# Mutating a nanobody against a copper amine oxidase N-terminal domain-containing protein

The target, a copper amine oxidase N-terminal domain-containing protein from Paenibacillus physcomitrellae (possibly one domain of it): MINGKPLSFNTKPILINGNTMVPFRQIFESLGMNVNWDSKTKNIIATKADLTIKMTLDSFKATVNNKEFILTQTPFDSPDGIVYVNLRFISEAVGATVSWDNVKKIASIDTE

The starting nanobody, numbered sequentially along its chain: EVQLVESGGGLVQAGGSLRLSCVASGIDYISDYMAWYRQPPGNERDWVATIARVLILYADSVKGRFTVSRDNAKNTLYLQMNSLEPEDTATYYCWDEDRNIWGQGTLVTVSS

Structure prediction before any mutation:
């Protein structure tokens, strides 16, 4: 839910090692992002305006606008063919975009 | 020593409403990542809703009827349940993802 609108999922989240994992298409499309899944490279790329999120199945490495982050749980493909992603990471990436705009004003003043 | 305590459960007729509370003790704040789960009698625990910082997610079965909210000043997570159905009968648990702790549960019984 962004700006107060709730999101609804017909495929329930699963818990893995204390991480809430959600179907990637449902979460990204609910956020209005364009999603590209490449089954050969195992890459997930979601884009919206100034936000690009990249993840790779079974990898702890992800990027938000080309900045690297370490996931607490890797994205994975279930036996039913559903790819799950870490909800915490997605929420932080979306929230960081808002905070990044505020920090970007400060960072633009403080550029190296 | 951190504990989550749910309350507000009880017996209600179909179409009725209840408000559940989840109060944390032993800490000054609940985490930004909290959820409600429910366990119907004789069944496995099932996901209801998650508040994940900027995102609020609901199971399809409760969308439009249940609302999750938080009051950080009171260190409390809420679940407002409206238009209750007999299928909502369950023990309701809150969960703090950061701490991976569960409350003891509060029983909701919806009679037809």
């Amino acid at each position: 839910m962004i700006n107060g609108k709730p999101l609804s999922f017909n495929t329930k989240p699963i818990l893995i090692n204390g991480n809430t994992m959600v179907p990637f298409r449902q979460i990204f499309e609910s956020l209005g992002m364009n999603v590209n899944w490449d089954s050969k490279t195992k890459n997930i790329i979601a884009t919206k305006a100034d936000l690009t999120i990249k993840m790779t199945l079974d990898s702890f490495k992800a990027t938000v606008n080309n900045k690297e982050f370490i996931l607490t749980q890797t994205p994975f493909d279930s036996p039913d063919g559903i790819v799950y992603v870490n909800l915490r990471f997605i929420s932080e990436a979306v929230g960081a975009t808002v905070s990044w705009d505020n920090v970007k004003k400060i960072a633009s003043i403080d550029t190296e | 020593e951190v504990q989550l305590v749910e309350s507000g459960g009880g017996l209600v007729q179909a179409g009725g409403s209840l408000r559940l509370s989840c109060v944390a003790s032993g800490i000054d704040y609940i985490s930004d990542y909290m959820a409600w789960y429910r366990q119907p009698p004789g069944n496995e625990r099932d996901w209801v809703a998650t508040i994940a910082r900027v995102l609020i997610l609901y199971a399809d079965s409760v969308k439009g009827r249940f609302t999750v909210s938080r009051d950080n000043a009171k260190n409390t997570l809420y679940l407002q349940m409206n238009s209750l159905e007999p299928e909502d009968t369950a023990t309701y648990y809150c969960w703090d993802e950061d701490r991976n702790i569960w409350g003891q549960g509060t029983l909701v019984t919806v009679s037809s």

Every structure and every change in binding here is predicted, not measured.

## 1. A52→Y and R53→L

In the nanobody's CDR2, A52 rests against target L87 and hydrogen-bonds through its backbone to S91, while R53 forms a salt bridge with target E92. Put simply, the mutant is predicted to stick less tightly than the starting design, which remains the reference.

Y52 reaches target T20, L87 and R88 but loses the S91 bond, and L53 gives up the salt bridge. Contacts elsewhere also slip, suggesting that tyrosine's bulk shifts the binder, though neither mutation is isolated.

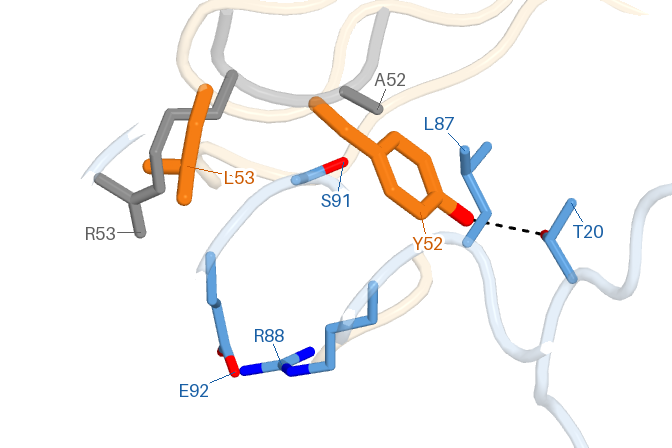
A52→Y and R53→L near target T20, L87, R88, S91 and E92, with old side chains gray, new ones orange and target residues blue. In every panel, a dashed line is a polar contact in that particular model; a bond that most other predictions lack is treated as absent in the text.

## 2. V54→S

CDR2's V54 lies against S91, V94 and G95 on a target helix, with a backbone hydrogen bond to S91. The mutant is predicted to perform like the reference and is not kept.

S54 only grazes target G4 and S91, so valine's contacts appear dispensable.

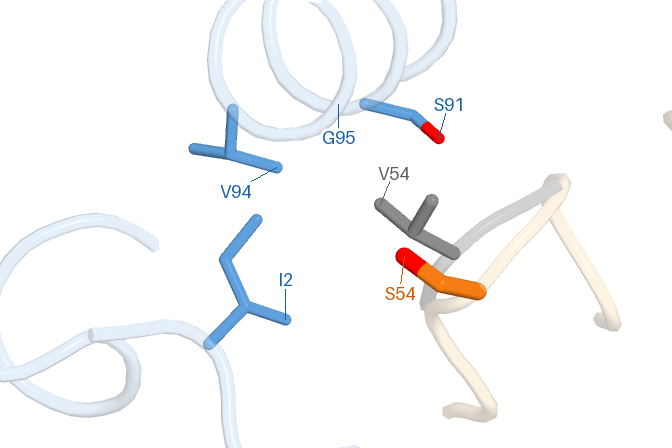
V54→S beside target S91, V94 and G95.

## 3. R53→L and N100→Q

R53 pairs with target E92, and N100 in CDR3 just brushes target G18. The prediction is a probable improvement, and this mutant becomes the reference.

L53 sits against target S91 and E92. Q100 packs against G18 and hydrogen-bonds to its backbone, plausibly thanks to glutamine's longer reach. The credit cannot be divided, but the E92 salt bridge is evidently not essential.

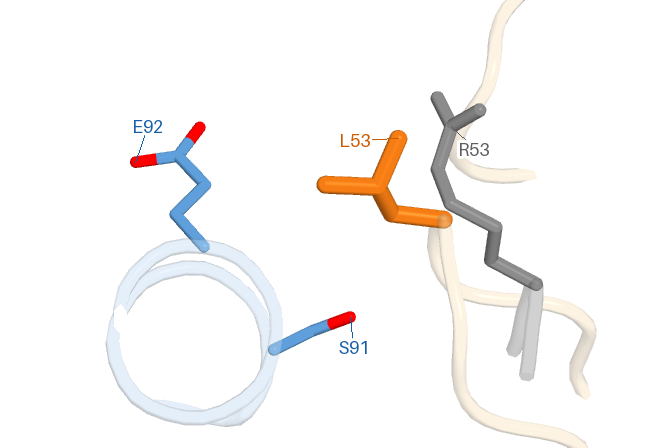
R53→L beside target S91 and E92.

## 4. A52→L and L53→Y

A52 contacts target L87 and S91, and L53 contacts S91 and E92. Predicted binding is far looser, so the reference stands.

The mutant has no reliable modelled position on the target. Both losing pairs so far enlarge residue 52, hinting at little room there.

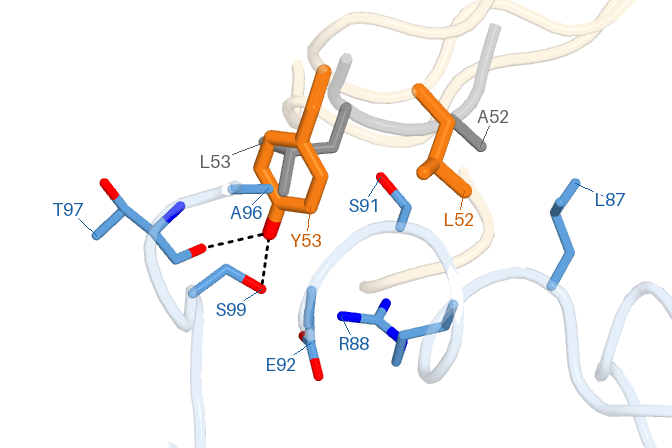
A52→L and L53→Y near target L87, R88, S91 and E92.

## 5. D98→L and Q100→L

In CDR3, D98 forms a salt bridge with target R88, and Q100 bonds to the backbone of G18. The modelled interface is plausibly less stable after these mutations, and both are dropped.

L98 scarcely reaches R88, while L100 keeps only the packing against G18. Leucine's side chain can supply neither charge nor hydrogen bond, and either loss could matter.

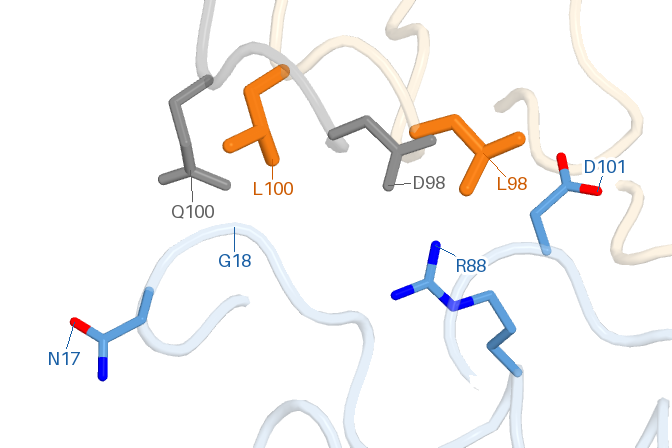
D98→L and Q100→L near target N17, G18 and R88.

## 6. L55→D and D98→E

CDR2's L55 rests on target S91, and D98 pairs with R88. Together, the mutations greatly weaken predicted binding and are discarded.

No trustworthy docked structure emerges. E98 keeps its charge, whereas D55 would bring a new one close to the target's hydrophobic I27, L31 and L87, making it the likelier culprit.

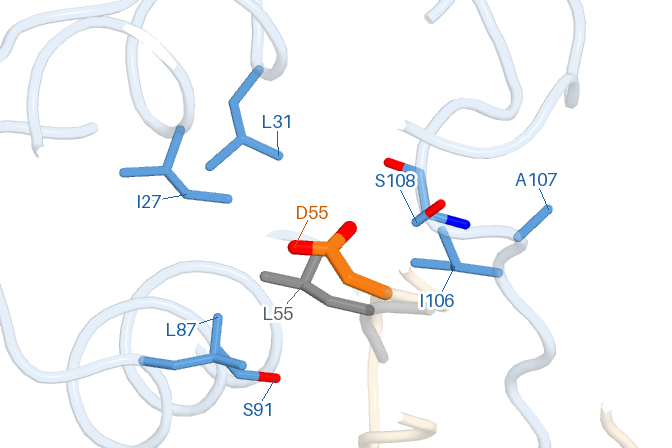
L55→D, laid onto the reference's pose, near target I27, L31, L87 and S91.

## 7. Y33→V

Y33 in CDR1 leans on target R88 and hydrogen-bonds to E92. In short, the mutant is expected to stick as well as before, and the reference stays.

V33 retains the R88 contact without the E92 bond. Binder T50 takes over target L87 from A52, and the backbone bond to S91 passes to L53, a rearrangement that may compensate.

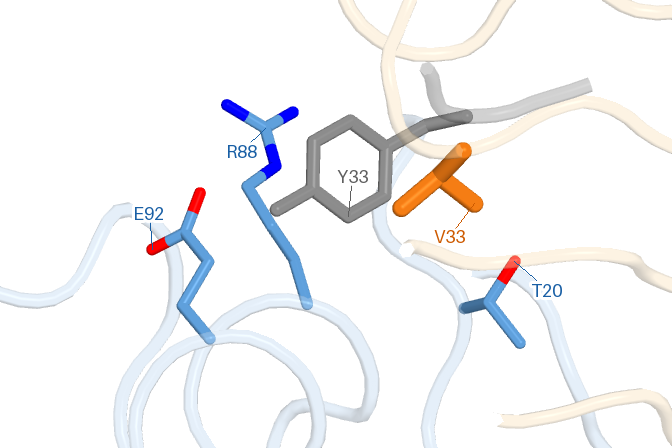
Y33→V near target T20, R88 and E92.

## 8. L53→W and L55→F

Both leucines touch target S91, and L53 also touches E92. Assessed by prediction, the mutant matches the reference and is not adopted.

W53 extends to target G95, while F55 reaches a hydrophobic patch of L7, I27, L31, L87 and I90. Aromatic rings seem to fit, but the added contact brings no net predicted gain.

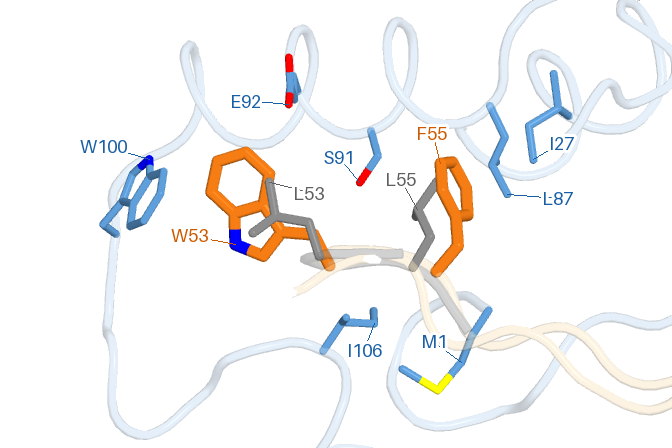
L53→W and L55→F near target I27, L87, S91 and E92.

## 9. W95→M

CDR3's W95 spans target L15 and G18. The prediction is a probable large impairment, so tryptophan stays.

M95 keeps L15 but loses G18. A broad, rigid ring probably covers this surface in a way that a slender, flexible chain cannot.

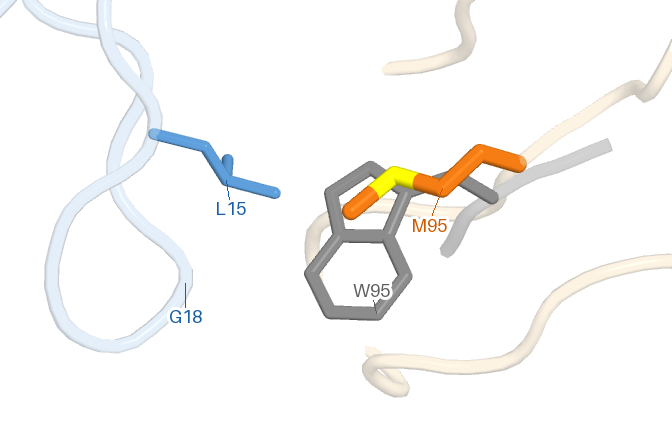
W95→M beside target L15 and G18.

## 10. L55→R

L55 lies against target S91. This mutant is predicted to bind much more loosely than the reference and is set aside.

Its placement on the target is uncertain. The mutation stands alone, so position 55 itself is sensitive, probably because a charge is costly beside the hydrophobic patch.

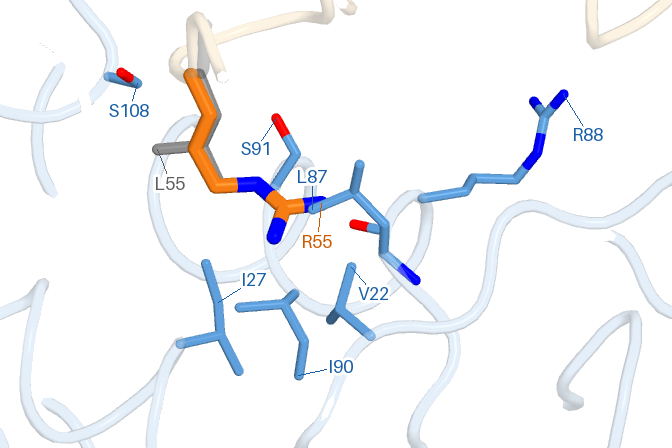
L55→R, laid onto the reference's pose, near target I27, L87, I90 and S91.

## 11. A52→P

A52 touches target L87 and bonds through its backbone to S91. The predicted interface becomes far less stable, and alanine is retained.

P52 contacts both residues, but the hydrogen bond disappears, as does binder W95's contact with target G18. Proline lacks a backbone NH and restricts the loop. Together with the tyrosine and leucine mutants, this suggests that the site needs a small residue with a free backbone.

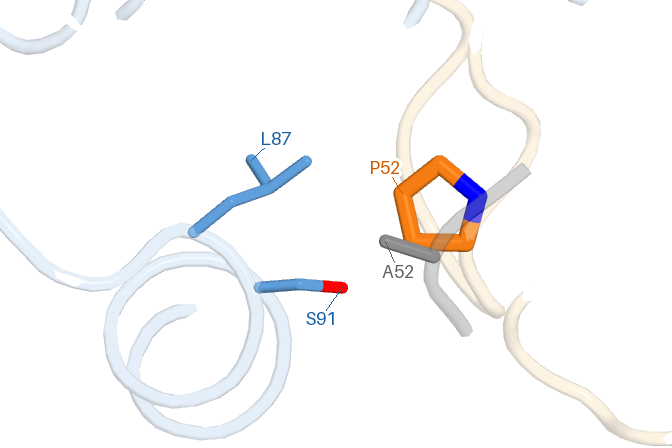
A52→P beside target L87 and S91.

## 12. L53→M and V54→I

L53 contacts target S91 and E92, while V54 contacts V94 and G95 and bonds to S91. These mutations leave predicted binding about as it is and are not carried forward.

M53 keeps only E92, I54 keeps only V94, and binder Y33 loses its bond to E92. This stretch of CDR2 appears forgiving.

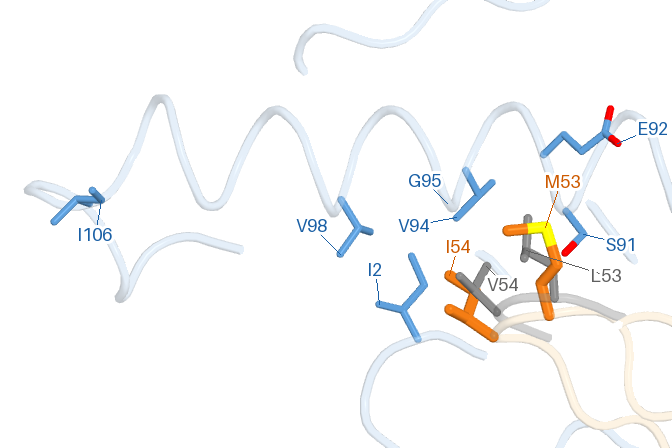
L53→M and V54→I near target S91, E92, V94 and G95.

## 13. L53→Y and Y58→S

L53 rests on target S91 and E92. Y58, also in CDR2, touches target P6 and pairs backbone to backbone with L7. Put simply, the mutant is predicted to stick more tightly, and it becomes the reference.

Y53 keeps leucine's partners. S58 gives up P6 but extends the backbone pairing to target F9, which framework W47 also touches again. A smaller residue may let the strands align better, though either mutation could be responsible. Y53's presence here also points to L52 as the problem in mutant 4.

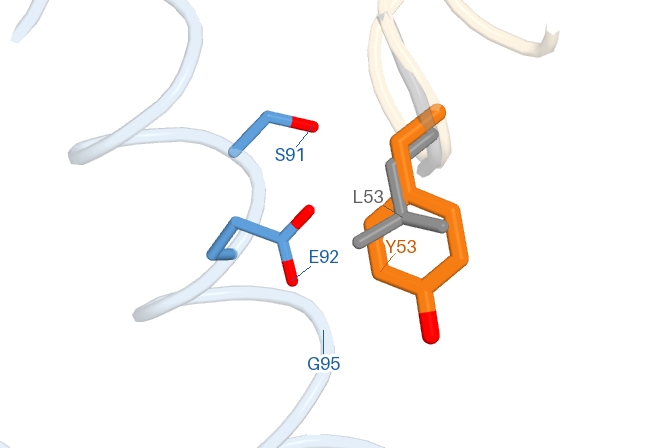
L53→Y beside target S91, E92 and G95.

## 14. S58→D

S58 pairs with the backbones of target L7 and F9. The mutant is predicted to outperform the reference and replaces it.

D58 preserves that pairing, packs against target P6 and S8, and hydrogen-bonds to S8. Binder D60 also regains its packing against F9. Aspartate's short carboxylate probably suits the neighboring serine, securing the paired strands.

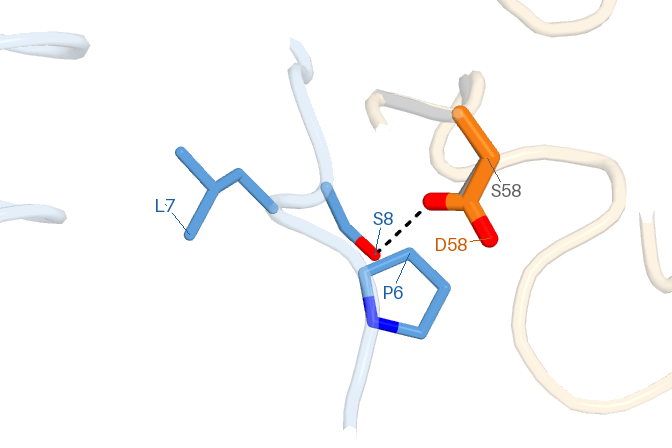
S58→D beside target P6, L7 and S8.

## 15. L55→N and Q100→H

L55 touches target S91, and Q100 bonds to the backbone of G18. The predicted verdict is a probable severe impairment, and the reference holds.

The complex cannot be modelled with confidence. H100 may contribute, but the echo of D55 and R55 suggests that even an uncharged polar residue is unwelcome at 55.

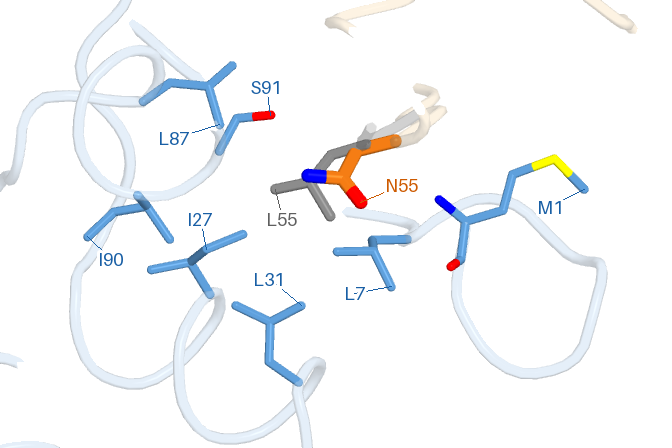
L55→N, laid onto the reference's pose, near target I27, L31, L87 and S91.

## 16. Y53→H and L55→I

Y53 packs against target S91 and E92, and L55 against S91. The mutant is predicted to bind more loosely, so neither mutation is kept.

H53 makes only glancing contacts, while I55 adds target L31 and I90. Weaker packing at 53 or isoleucine's branched shape could be at fault, but the contacts do not settle which.

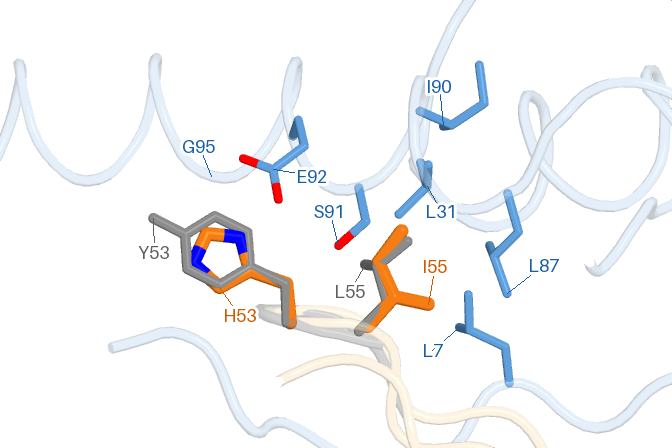
Y53→H and L55→I near target L31, I90, S91 and E92.

## What this target wants from a binder

The best design is mutant 14, which carries R53→Y, Y58→D and N100→Q. It has a confidently modelled interface and is predicted to bind far better than the starting nanobody.

Its sequence: EVQLVESGGGLVQAGGSLRLSCVASGIDYISDYMAWYRQPPGNERDWVATIAYVLILDADSVKGRFTVSRDNAKNTLYLQMNSLEPEDTATYYCWDEDRQIWGQGTLVTVSS

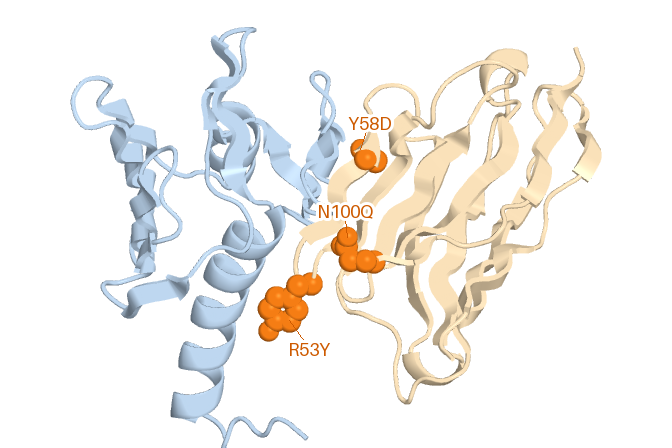
The final complex, with the target pale blue, the binder pale orange and side chains that differ from the start as orange spheres.

The predictions favor a binder whose I56, D58 and D60 pair backbones with the target's L7–F9 strand, with aspartate at 58 also bonding to S8. Against the target helix bearing L87 and S91, they favor alanine at binder position 52 and a hydrophobic residue at 55, either leucine or possibly phenylalanine. Tyrosine suits position 53, which needs no positive charge, while 33 and 54 tolerate the substitutions tried.

In CDR3, the predictions favor tryptophan at 95 across target L15 and G18. On evidence from paired mutations only, they also favor D98 facing target R88 and Q100 reaching the G18 backbone. Binder E97's hydrogen bonds to target T20 and the framework contacts with target K12, P13 and L15 are never tested directly.

The changes to avoid, by these predictions, are proline and probably bulk at 52, charged or polar residues at 55, and trading the ring at 95 for a flexible chain.